# Fitting an antibody to a SpoVG family protein

A tyrosine lies near the C-terminus of the target, a SpoVG family protein from Rhizobiaceae, its broad aromatic ring set in a helical stretch of small, greasy and charged side chains.

Target sequence: MQITDFKTIDEPSGGHRAIAVFDLELTDECRLYGLRLLRMRDGRLLTFAPQSGYRRVASFATPLAERITRLALDQYEALTAYDRIRAA

Starting antibody Fv: VH: QVQLVQSGAEVKKPGSSVKVSCKASGYNFLTIFVNWVRQAPGQGLEYLGIILALKDGTNYNEKFKGRVTITADKSTSTAYMELSSLRSEDTAVYYCARERFGIFDSDDGIDVWGQGTMVTVSS VL: DVVMTQSPLSLPVTLGQPASISCRSSQSLLDSDGNTYLYWFQQRPGQSPRRLIYQVSNRASGVPDRFSGSGSGTDFTLKISRVEAEDVGVYYCMQGLQLPYTFGQGTKLEIK

Modelled complex:
Amino acid sequence: MQITDFKTIDEPSGGHRAIAVFDLELTDECRLYGLRLLRMRDGRLLTFAPQSGYRRVASFATPLAERITRLALDQYEALTAYDRIRAA
Amino acid sequence: QVQLVQSGAEVKKPGSSVKVSCKASGYNFLTIFVNWVRQAPGQGLEYLGIILALKDGTNYNEKFKGRVTITADKSTSTAYMELSSLRSEDTAVYYCARERFGIFDSDDGIDVWGQGTMVTVSS
Amino acid sequence: DVVMTQSPLSLPVTLGQPASISCRSSQSLLDSDGNTYLYWFQQRPGQSPRRLIYQVSNRASGVPDRFSGSGSGTDFTLKISRVEAEDVGVYYCMQGLQLPYTFGQGTKLEIK
């Protein structure tokens, strides 16, 4: 399972903040595009698939959702720290 | 559990180079920073530089910028530090150290150190 | 470069007594993100350094609660409420605000 095309963002999303958008190679037979890492108002981090109209194009069982979120958070933290250290 | 295992001790002549390896296990190598720090006998800690394997992004302490090269091999989860034009004052224990970042609720900073690699520079 | 200055450099302590180590930075370690990038490490004789405290006052996992950190801006303190024999070693502060990271000179804690 591998993240590609990862971008940090800062956008409102349904009362929460979207902090990254990325693609996911879920398996070598399945790729998902445009996943979003959201920071909830309570500080929790969750990953959502993009919407088509009023529904998500995919949903994940809790164990998989947690693994995807951890992987995305690790990349977000590394890139944010890299930018901070370089900007100083 | 994350572990950093370094290559063994080296004895070098002045003017030569040394390349120290640091193999990471038990973690995603791409999303950590690997720092390099040295300690001359009986002395304090001295910072050499850093790499982020995800971007191949490096930064070197300007004191060593002409002589230090830090690289990473993603396929083996191994970082390398090469110091060239060795002098007797480069005799030290060389450490690699993992750095993590906790933006929201995780701990951060340099948290795991390798066991150290003694490099002795003598005629 | 940010200069980190520790005092004392040598700290003999009686077992069971408190110890206090000062660290001062040449500039504020508070970043615009609201975090203060000050760290404490312990190096026991013959060992690699070990993280004690991250971001001024947070104890790392597995560090006894007799260790505490405090301070702000440019002035920081590491305290050991009751020194034990296993606390012998050298203590370093470090700034992680900007590269190159820099360390204090170290404080050697000894049991007298």

All structures and binding outcomes here are computed predictions, not measurements. Numbering runs sequentially along each chain. Antibody residues are labelled heavy or light, and all others belong to the target. Each design edits the running best, initially the starting antibody, and is compared with it.

## The heavy-chain loops

Q: What comes of changing heavy Asn28 to Arg in CDR-H1?

A: The predicted effect is about neutral, and the edit is dropped. The starting antibody cannot be placed reliably on the target. The arginine is modelled in a salt bridge with Asp74, but that charge pair brings no clear gain.

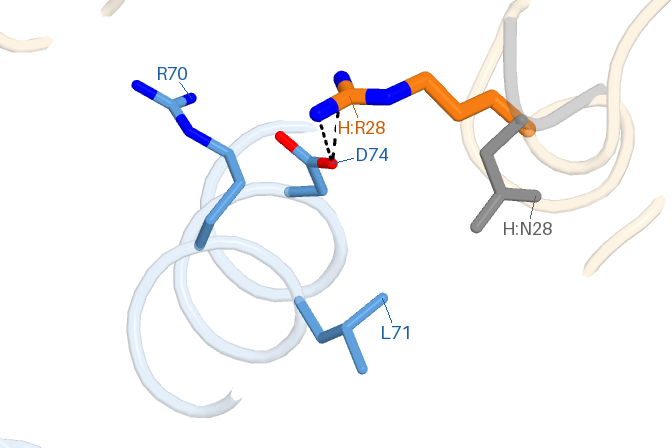
Heavy Asn28 to Arg is shown with the old side chain gray, the new one orange, and target Arg70, Leu71 and Asp74 blue. Here and below, any dashes link polar atoms that lie close in one sampled model; only those that persist from model to model count as bonds in the text.

Q: How does a design fare with heavy Gly57 to Phe in CDR-H2 and heavy Ile103 to Tyr in CDR-H3?

A: The predicted effect is strongly positive, and both edits enter the running best. A defined complex appears, with heavy Phe57 against Tyr82. Heavy Tyr103 rests on Tyr76 and Thr80 and forms a backbone hydrogen bond with Glu77. The rings plausibly anchor separate points along the helical surface, though this design cannot divide the credit.

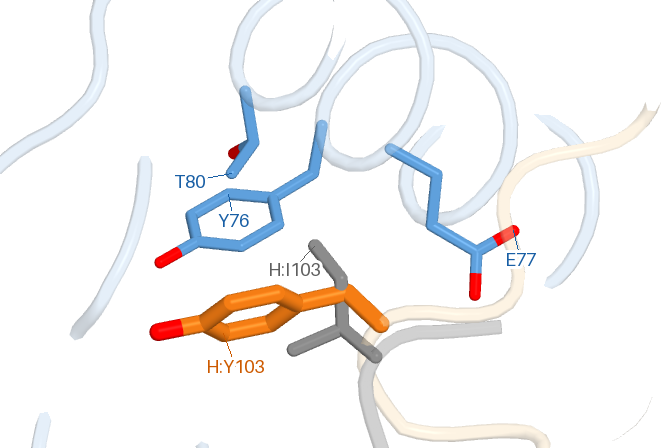
Heavy Ile103 to Tyr appears with target Tyr76, Glu77 and Thr80.

Q: With those rings in place, what does heavy Asn28 to Arg do?

A: Again the predicted effect is roughly neutral, so asparagine stays. It only grazes Leu71 and Asp74, whereas arginine lies against Leu71 and forms a salt bridge with Asp74. The cost of ordering and desolvating a long, charged side chain may cancel the benefit.

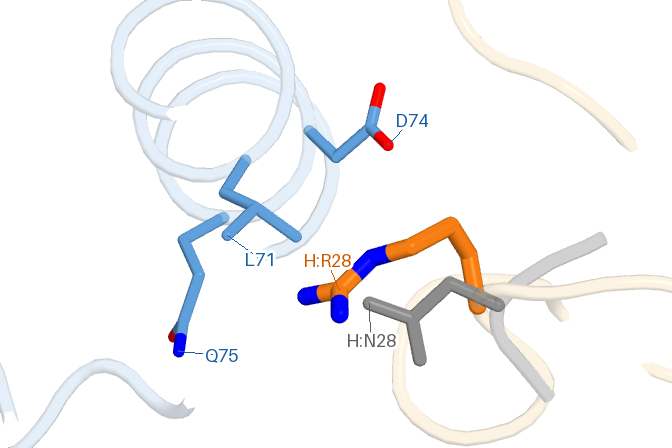
Heavy Asn28 to Arg is drawn with target Leu71, Asp74 and Gln75.

## The light-chain edge and neighbouring CDR-H3

Q: What follows from light Gly96 to Glu and light Leu99 to Phe, both in CDR-L3?

A: The pair has a negative predicted effect and is discarded. Light Gly96 and light Leu97 had backbone hydrogen bonds to Arg84, and both bonds vanish. Light Leu99 sat against Ile85, but the phenylalanine merely brushes Ala88, while heavy Phe57 and heavy Phe101 pick up Ile85. Added bulk from either edit may displace the loop.

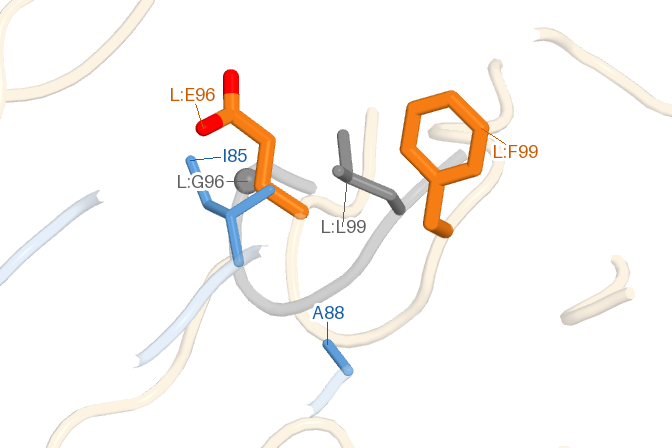
Light Gly96 to Glu and light Leu99 to Phe appear with target Ile85 and Ala88.

Q: Suppose heavy Asp105 to Arg in CDR-H3 accompanies light Asp33 to Tyr in CDR-L1. What results?

A: The predicted effect is negative, and both aspartates stay. Neither residue at heavy 105 holds a lasting target contact. The light edit removes a faint touch on Arg84, and heavy Phe57 gains Ile85. These contacts explain little, though losing negative charge near Arg84 could matter.

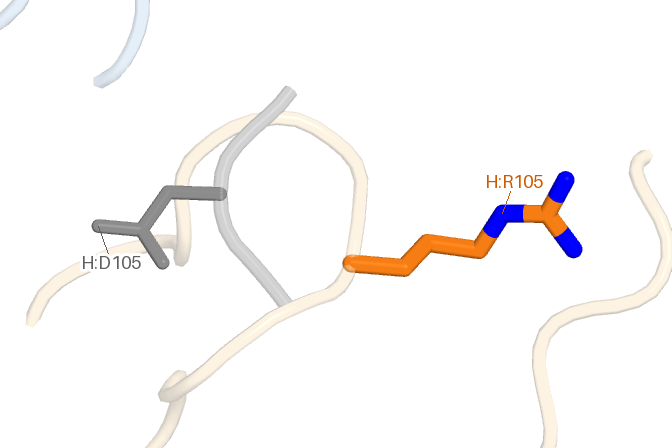
Heavy Asp105 to Arg is shown with the old binder overlaid on the new pose and no target residue near enough to draw.

## CDR-H3 and the surface around Glu77

Q: What is the effect of heavy Gly102 to Ser alone?

A: The predicted effect is large and positive, making this the running best. Serine, like glycine, only skims Glu77, but its surroundings shift. Heavy Asn28 gains a hydrogen bond to Asp74, heavy Tyr103 reaches Leu45, and heavy Phe101 trades Ala81 for Glu77. Heavy Leu54 releases Leu79, and heavy Phe104 leaves Ile19. Serine allows fewer backbone shapes than glycine, so it may work by steadying the loop.

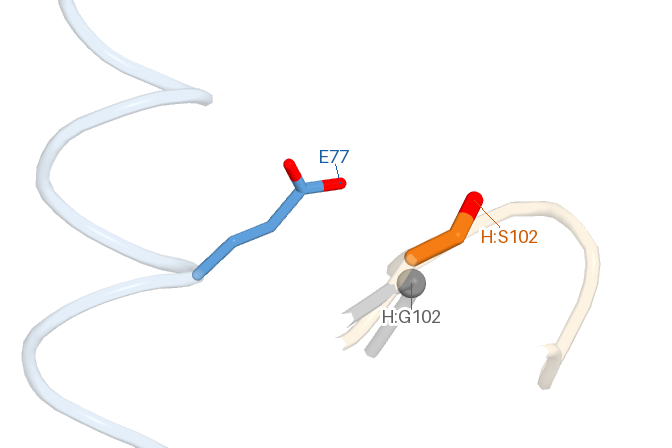
Heavy Gly102 to Ser is shown beside target Glu77.

Q: How do heavy Tyr103 to Ala and, in CDR-L1, light Tyr37 to Glu fare together?

A: Their predicted effect is strongly negative, and neither is kept. Alanine retains Tyr76, Glu77 and the backbone hydrogen bond but loses Leu45 and Leu73. Light Tyr37 lay against Arg84; glutamate makes no stable contact despite its complementary charge, and the bond from light Gly96 to Arg84 also goes. Either missing ring could be responsible.

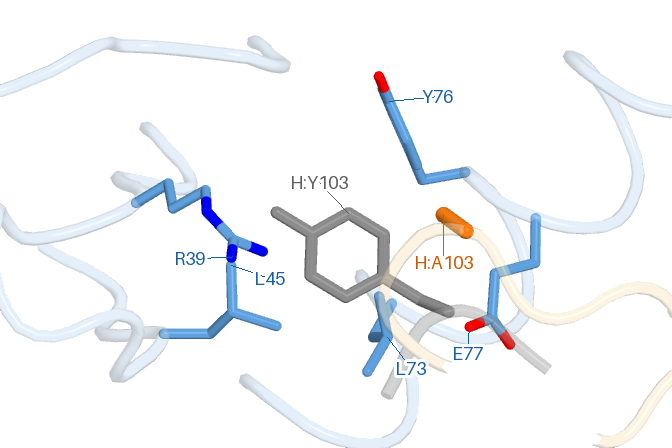
Heavy Tyr103 to Ala appears among target Arg39, Leu45, Leu73, Tyr76 and Glu77.

Q: What about heavy Lys55 to Phe in CDR-H2 with heavy Tyr103 to Ser?

A: A large negative predicted effect rules this design out. Phenylalanine meets Leu79 and Tyr82, as lysine did. Serine keeps the backbone bond to Glu77 but leans only on Tyr76, and heavy Asn28 loses its bond to Asp74. The lost ring is the likelier cause, although it is not isolated.

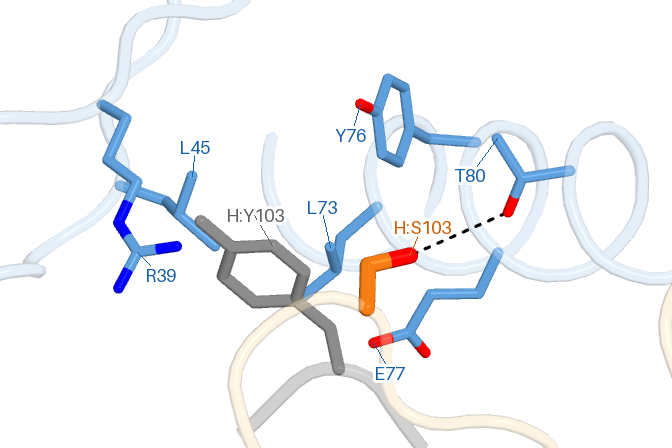
Heavy Tyr103 to Ser is drawn with target Arg39, Leu45, Leu73, Tyr76, Glu77 and Thr80.

Q: What happens with heavy Phe104 to Ser plus light Tyr37 to Asn?

A: The predicted effect is sharply negative, so the running best stands. Heavy Phe104 covered Leu45 and Leu73, and light Tyr37 met Arg84. Neither replacement engages the target steadily, and light Gly96 again loses its bond to Arg84. Short polar groups probably cannot fill the space these rings occupied.

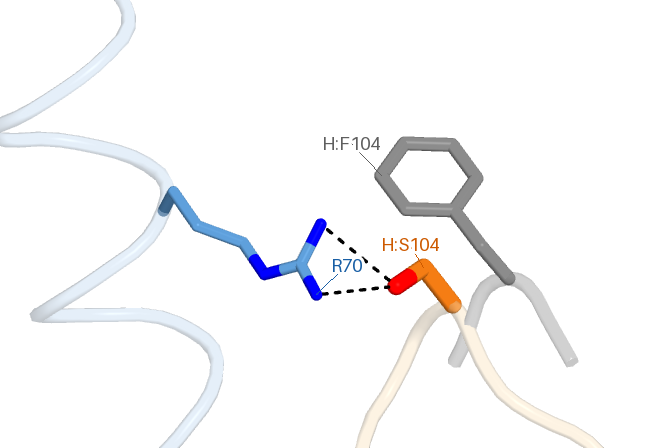
Heavy Phe104 to Ser is shown near target Arg70, with the old binder overlaid on the new pose.

Q: Where does pairing heavy Tyr103 to Phe with light Gly96 to Glu lead?

A: It leads to a negative predicted effect, and both edits are dropped. Phenylalanine keeps Tyr76, Glu77 and the backbone bond but exchanges Leu45 and Leu73 for Arg39. Light Glu96 preserves the backbone bond to Arg84 this time. The tyrosine hydroxyl may help orient the ring, or the glutamate may carry its own cost.

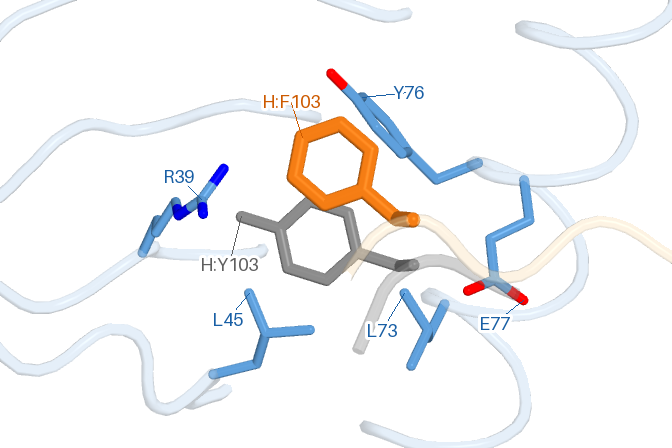
Heavy Tyr103 to Phe appears with target Arg39, Leu45, Leu73, Tyr76 and Glu77.

## CDR-H2 and the surface around Tyr82

Q: What does heavy Phe57 to Gly, restoring the starting residue, do by itself?

A: Its predicted effect is strongly negative, and phenylalanine stays. Without that ring against Tyr82, the antibody has no dependable placement, even with heavy Ser102 and heavy Tyr103 present. This single edit isolates the side chain and suggests that it anchors the complex.

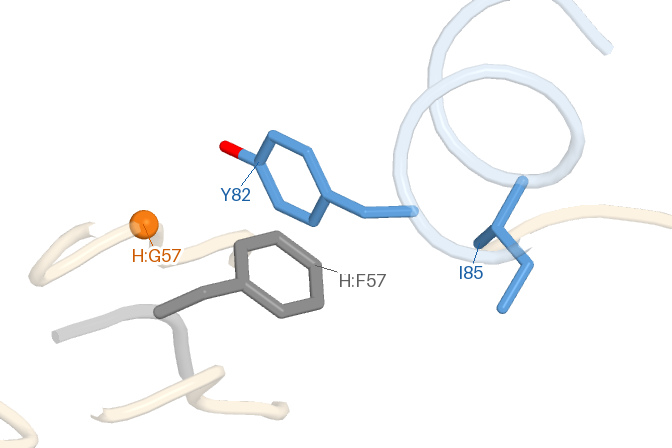
Heavy Phe57 to Gly is shown with target Tyr82 and Ile85.

Q: How does heavy Phe57 to Ile fare alongside light Leu99 to Met?

A: The predicted effect is heavily negative, and neither edit survives. The original residues contacted Tyr82 and Ile85 respectively; now the whole pose is uncertain. Both replacements are hydrophobic, so shape probably matters at one or both positions. A branched isoleucine offers no flat face to a tyrosine ring.

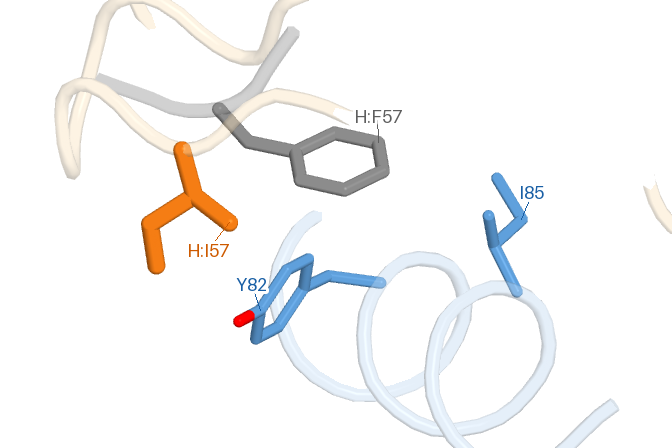
Heavy Phe57 to Ile is drawn beside target Tyr82 and Ile85.

Q: What results from heavy Leu52 to Gly in CDR-H2 with heavy Tyr103 to Leu?

A: The design is set aside with a large negative predicted effect. Heavy Leu52 supported Tyr82, and heavy Tyr103 spanned Leu45, Leu73, Tyr76 and Glu77. No reliable complex remains, perhaps because both patches are disturbed at once.

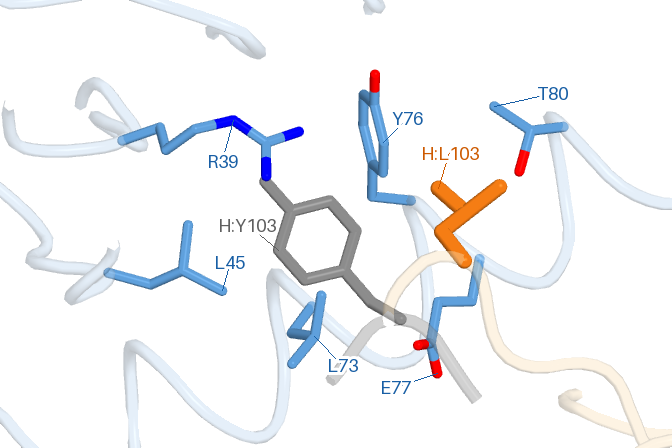
Heavy Tyr103 to Leu appears among target Arg39, Leu45, Leu73, Tyr76, Glu77 and Thr80.

Q: And if heavy Phe57 to Gly is combined with light Tyr37 to Asn?

A: The predicted effect is strongly negative, leaving the running best unchanged. The rings that met Tyr82 and Arg84 are gone, and the pose is unresolved. The heavy edit alone already does this, so little can be learned about the light one.

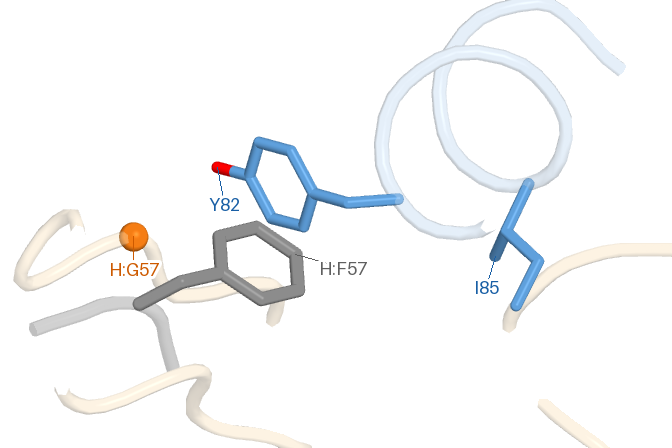
Target Tyr82 and Ile85 are shown with heavy Phe57 to Gly.

Q: What comes of heavy Leu52 to Gly together with light Tyr101 to Trp in CDR-L3?

A: This pair has a sharply negative predicted effect and is not retained. Heavy Leu52 pressed on Tyr82, while light Tyr101 only brushed Arg84 and Ile85. Glycine could leave a gap and tryptophan could crowd the edge, but the new complex is too uncertain to tell.

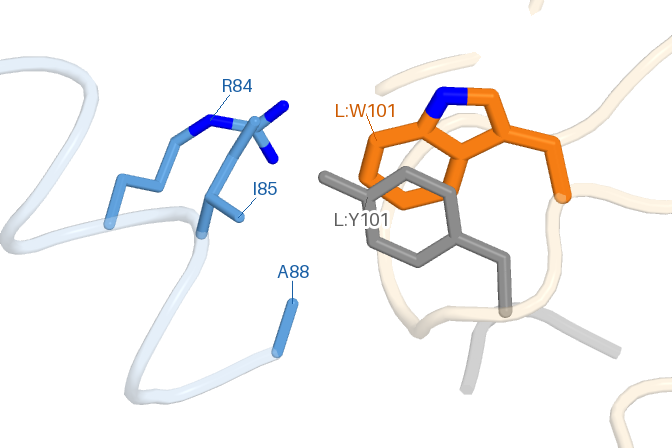
Light Tyr101 to Trp is drawn with target Arg84, Ile85 and Ala88.

## The rings of CDR-H1 and CDR-H3

Q: How does a design with heavy Phe33 to Tyr in CDR-H1 and heavy Tyr103 to Ile compare?

A: The predicted effect is large and negative, so both are discarded. Heavy Phe33 nestled among Ala81, Tyr82 and Ile85, where an added hydroxyl may be hard to bury. Isoleucine, the starting residue at heavy 103, removes the ring beside Tyr76. No trustworthy pose emerges, and the blame cannot be assigned.

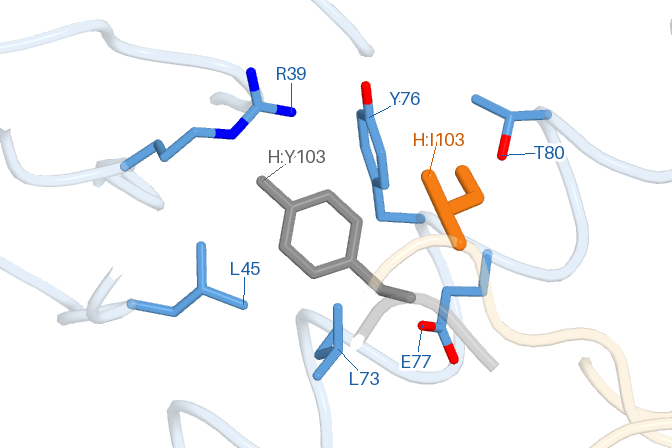
Heavy Tyr103 to Ile appears with target Arg39, Leu45, Leu73, Tyr76, Glu77 and Thr80.

Q: What does heavy Tyr103 to Trp do alone?

A: The predicted effect is negative, and tyrosine stays. Tryptophan keeps Leu73, Glu77 and the backbone bond and gains Arg39, but gives up Leu45 and Tyr76. Heavy Phe101 also comes away from Glu77 and Thr80. The larger ring seems to seat differently and unsettle the loop.

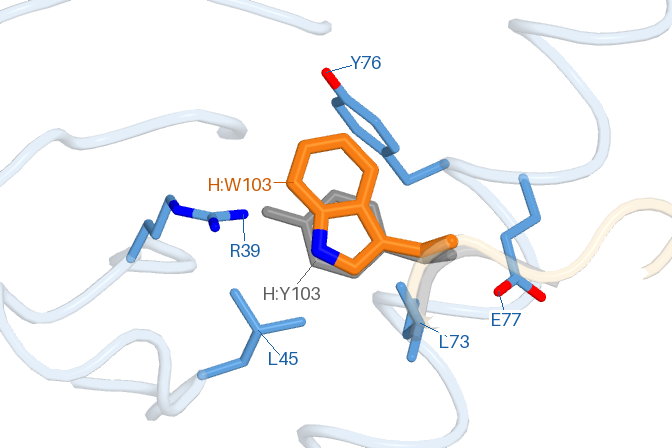
Heavy Tyr103 to Trp is shown among target Arg39, Leu45, Leu73, Tyr76 and Glu77.

## The whole interface

The best design overall carries heavy Gly57 to Phe, heavy Gly102 to Ser and heavy Ile103 to Tyr. Relative to the start, their combined predicted effect is strongly positive, and the interface is modelled with confidence.

Final sequence: VH: QVQLVQSGAEVKKPGSSVKVSCKASGYNFLTIFVNWVRQAPGQGLEYLGIILALKDFTNYNEKFKGRVTITADKSTSTAYMELSSLRSEDTAVYYCARERFSYFDSDDGIDVWGQGTMVTVSS VL: DVVMTQSPLSLPVTLGQPASISCRSSQSLLDSDGNTYLYWFQQRPGQSPRRLIYQVSNRASGVPDRFSGSGSGTDFTLKISRVEAEDVGVYYCMQGLQLPYTFGQGTKLEIK

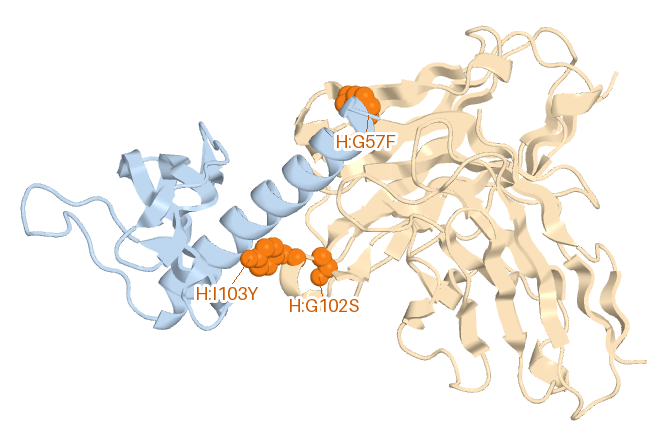
The final complex shows the target in pale blue and the binder in pale orange, with side chains that differ from the start as orange spheres.

The predictions favor a binder that covers two largely hydrophobic patches. Around Tyr82, they call for phenylalanine at heavy 57, accompanied by heavy Phe33, heavy Leu52 and heavy Lys55. Where Leu73 and Tyr76 meet the strand residue Leu45, they prefer tyrosine at heavy 103, with heavy Phe104 alongside and heavy Phe101 on Glu77 and Thr80. Serine is favored over glycine at heavy 102, probably for loop shape.

On the light chain, the favored arrangement holds Arg84 with the ring of light Tyr37 and backbone hydrogen bonds from light Gly96 and light Leu97, while light Leu99 covers Ile85. Light-chain edits come only in paired designs, so their individual weights are uncertain.

The predictions argue against removing the ring at heavy 57 or enlarging the one at heavy 103. Paired edits also caution against trading interface rings for small, polar or aliphatic side chains, and against adding bulk to CDR-L3. A salt bridge from heavy 28 to Asp74 adds no clear predicted binding; what this target appears to reward is well-fitted aromatic rings and a loop that holds them in place.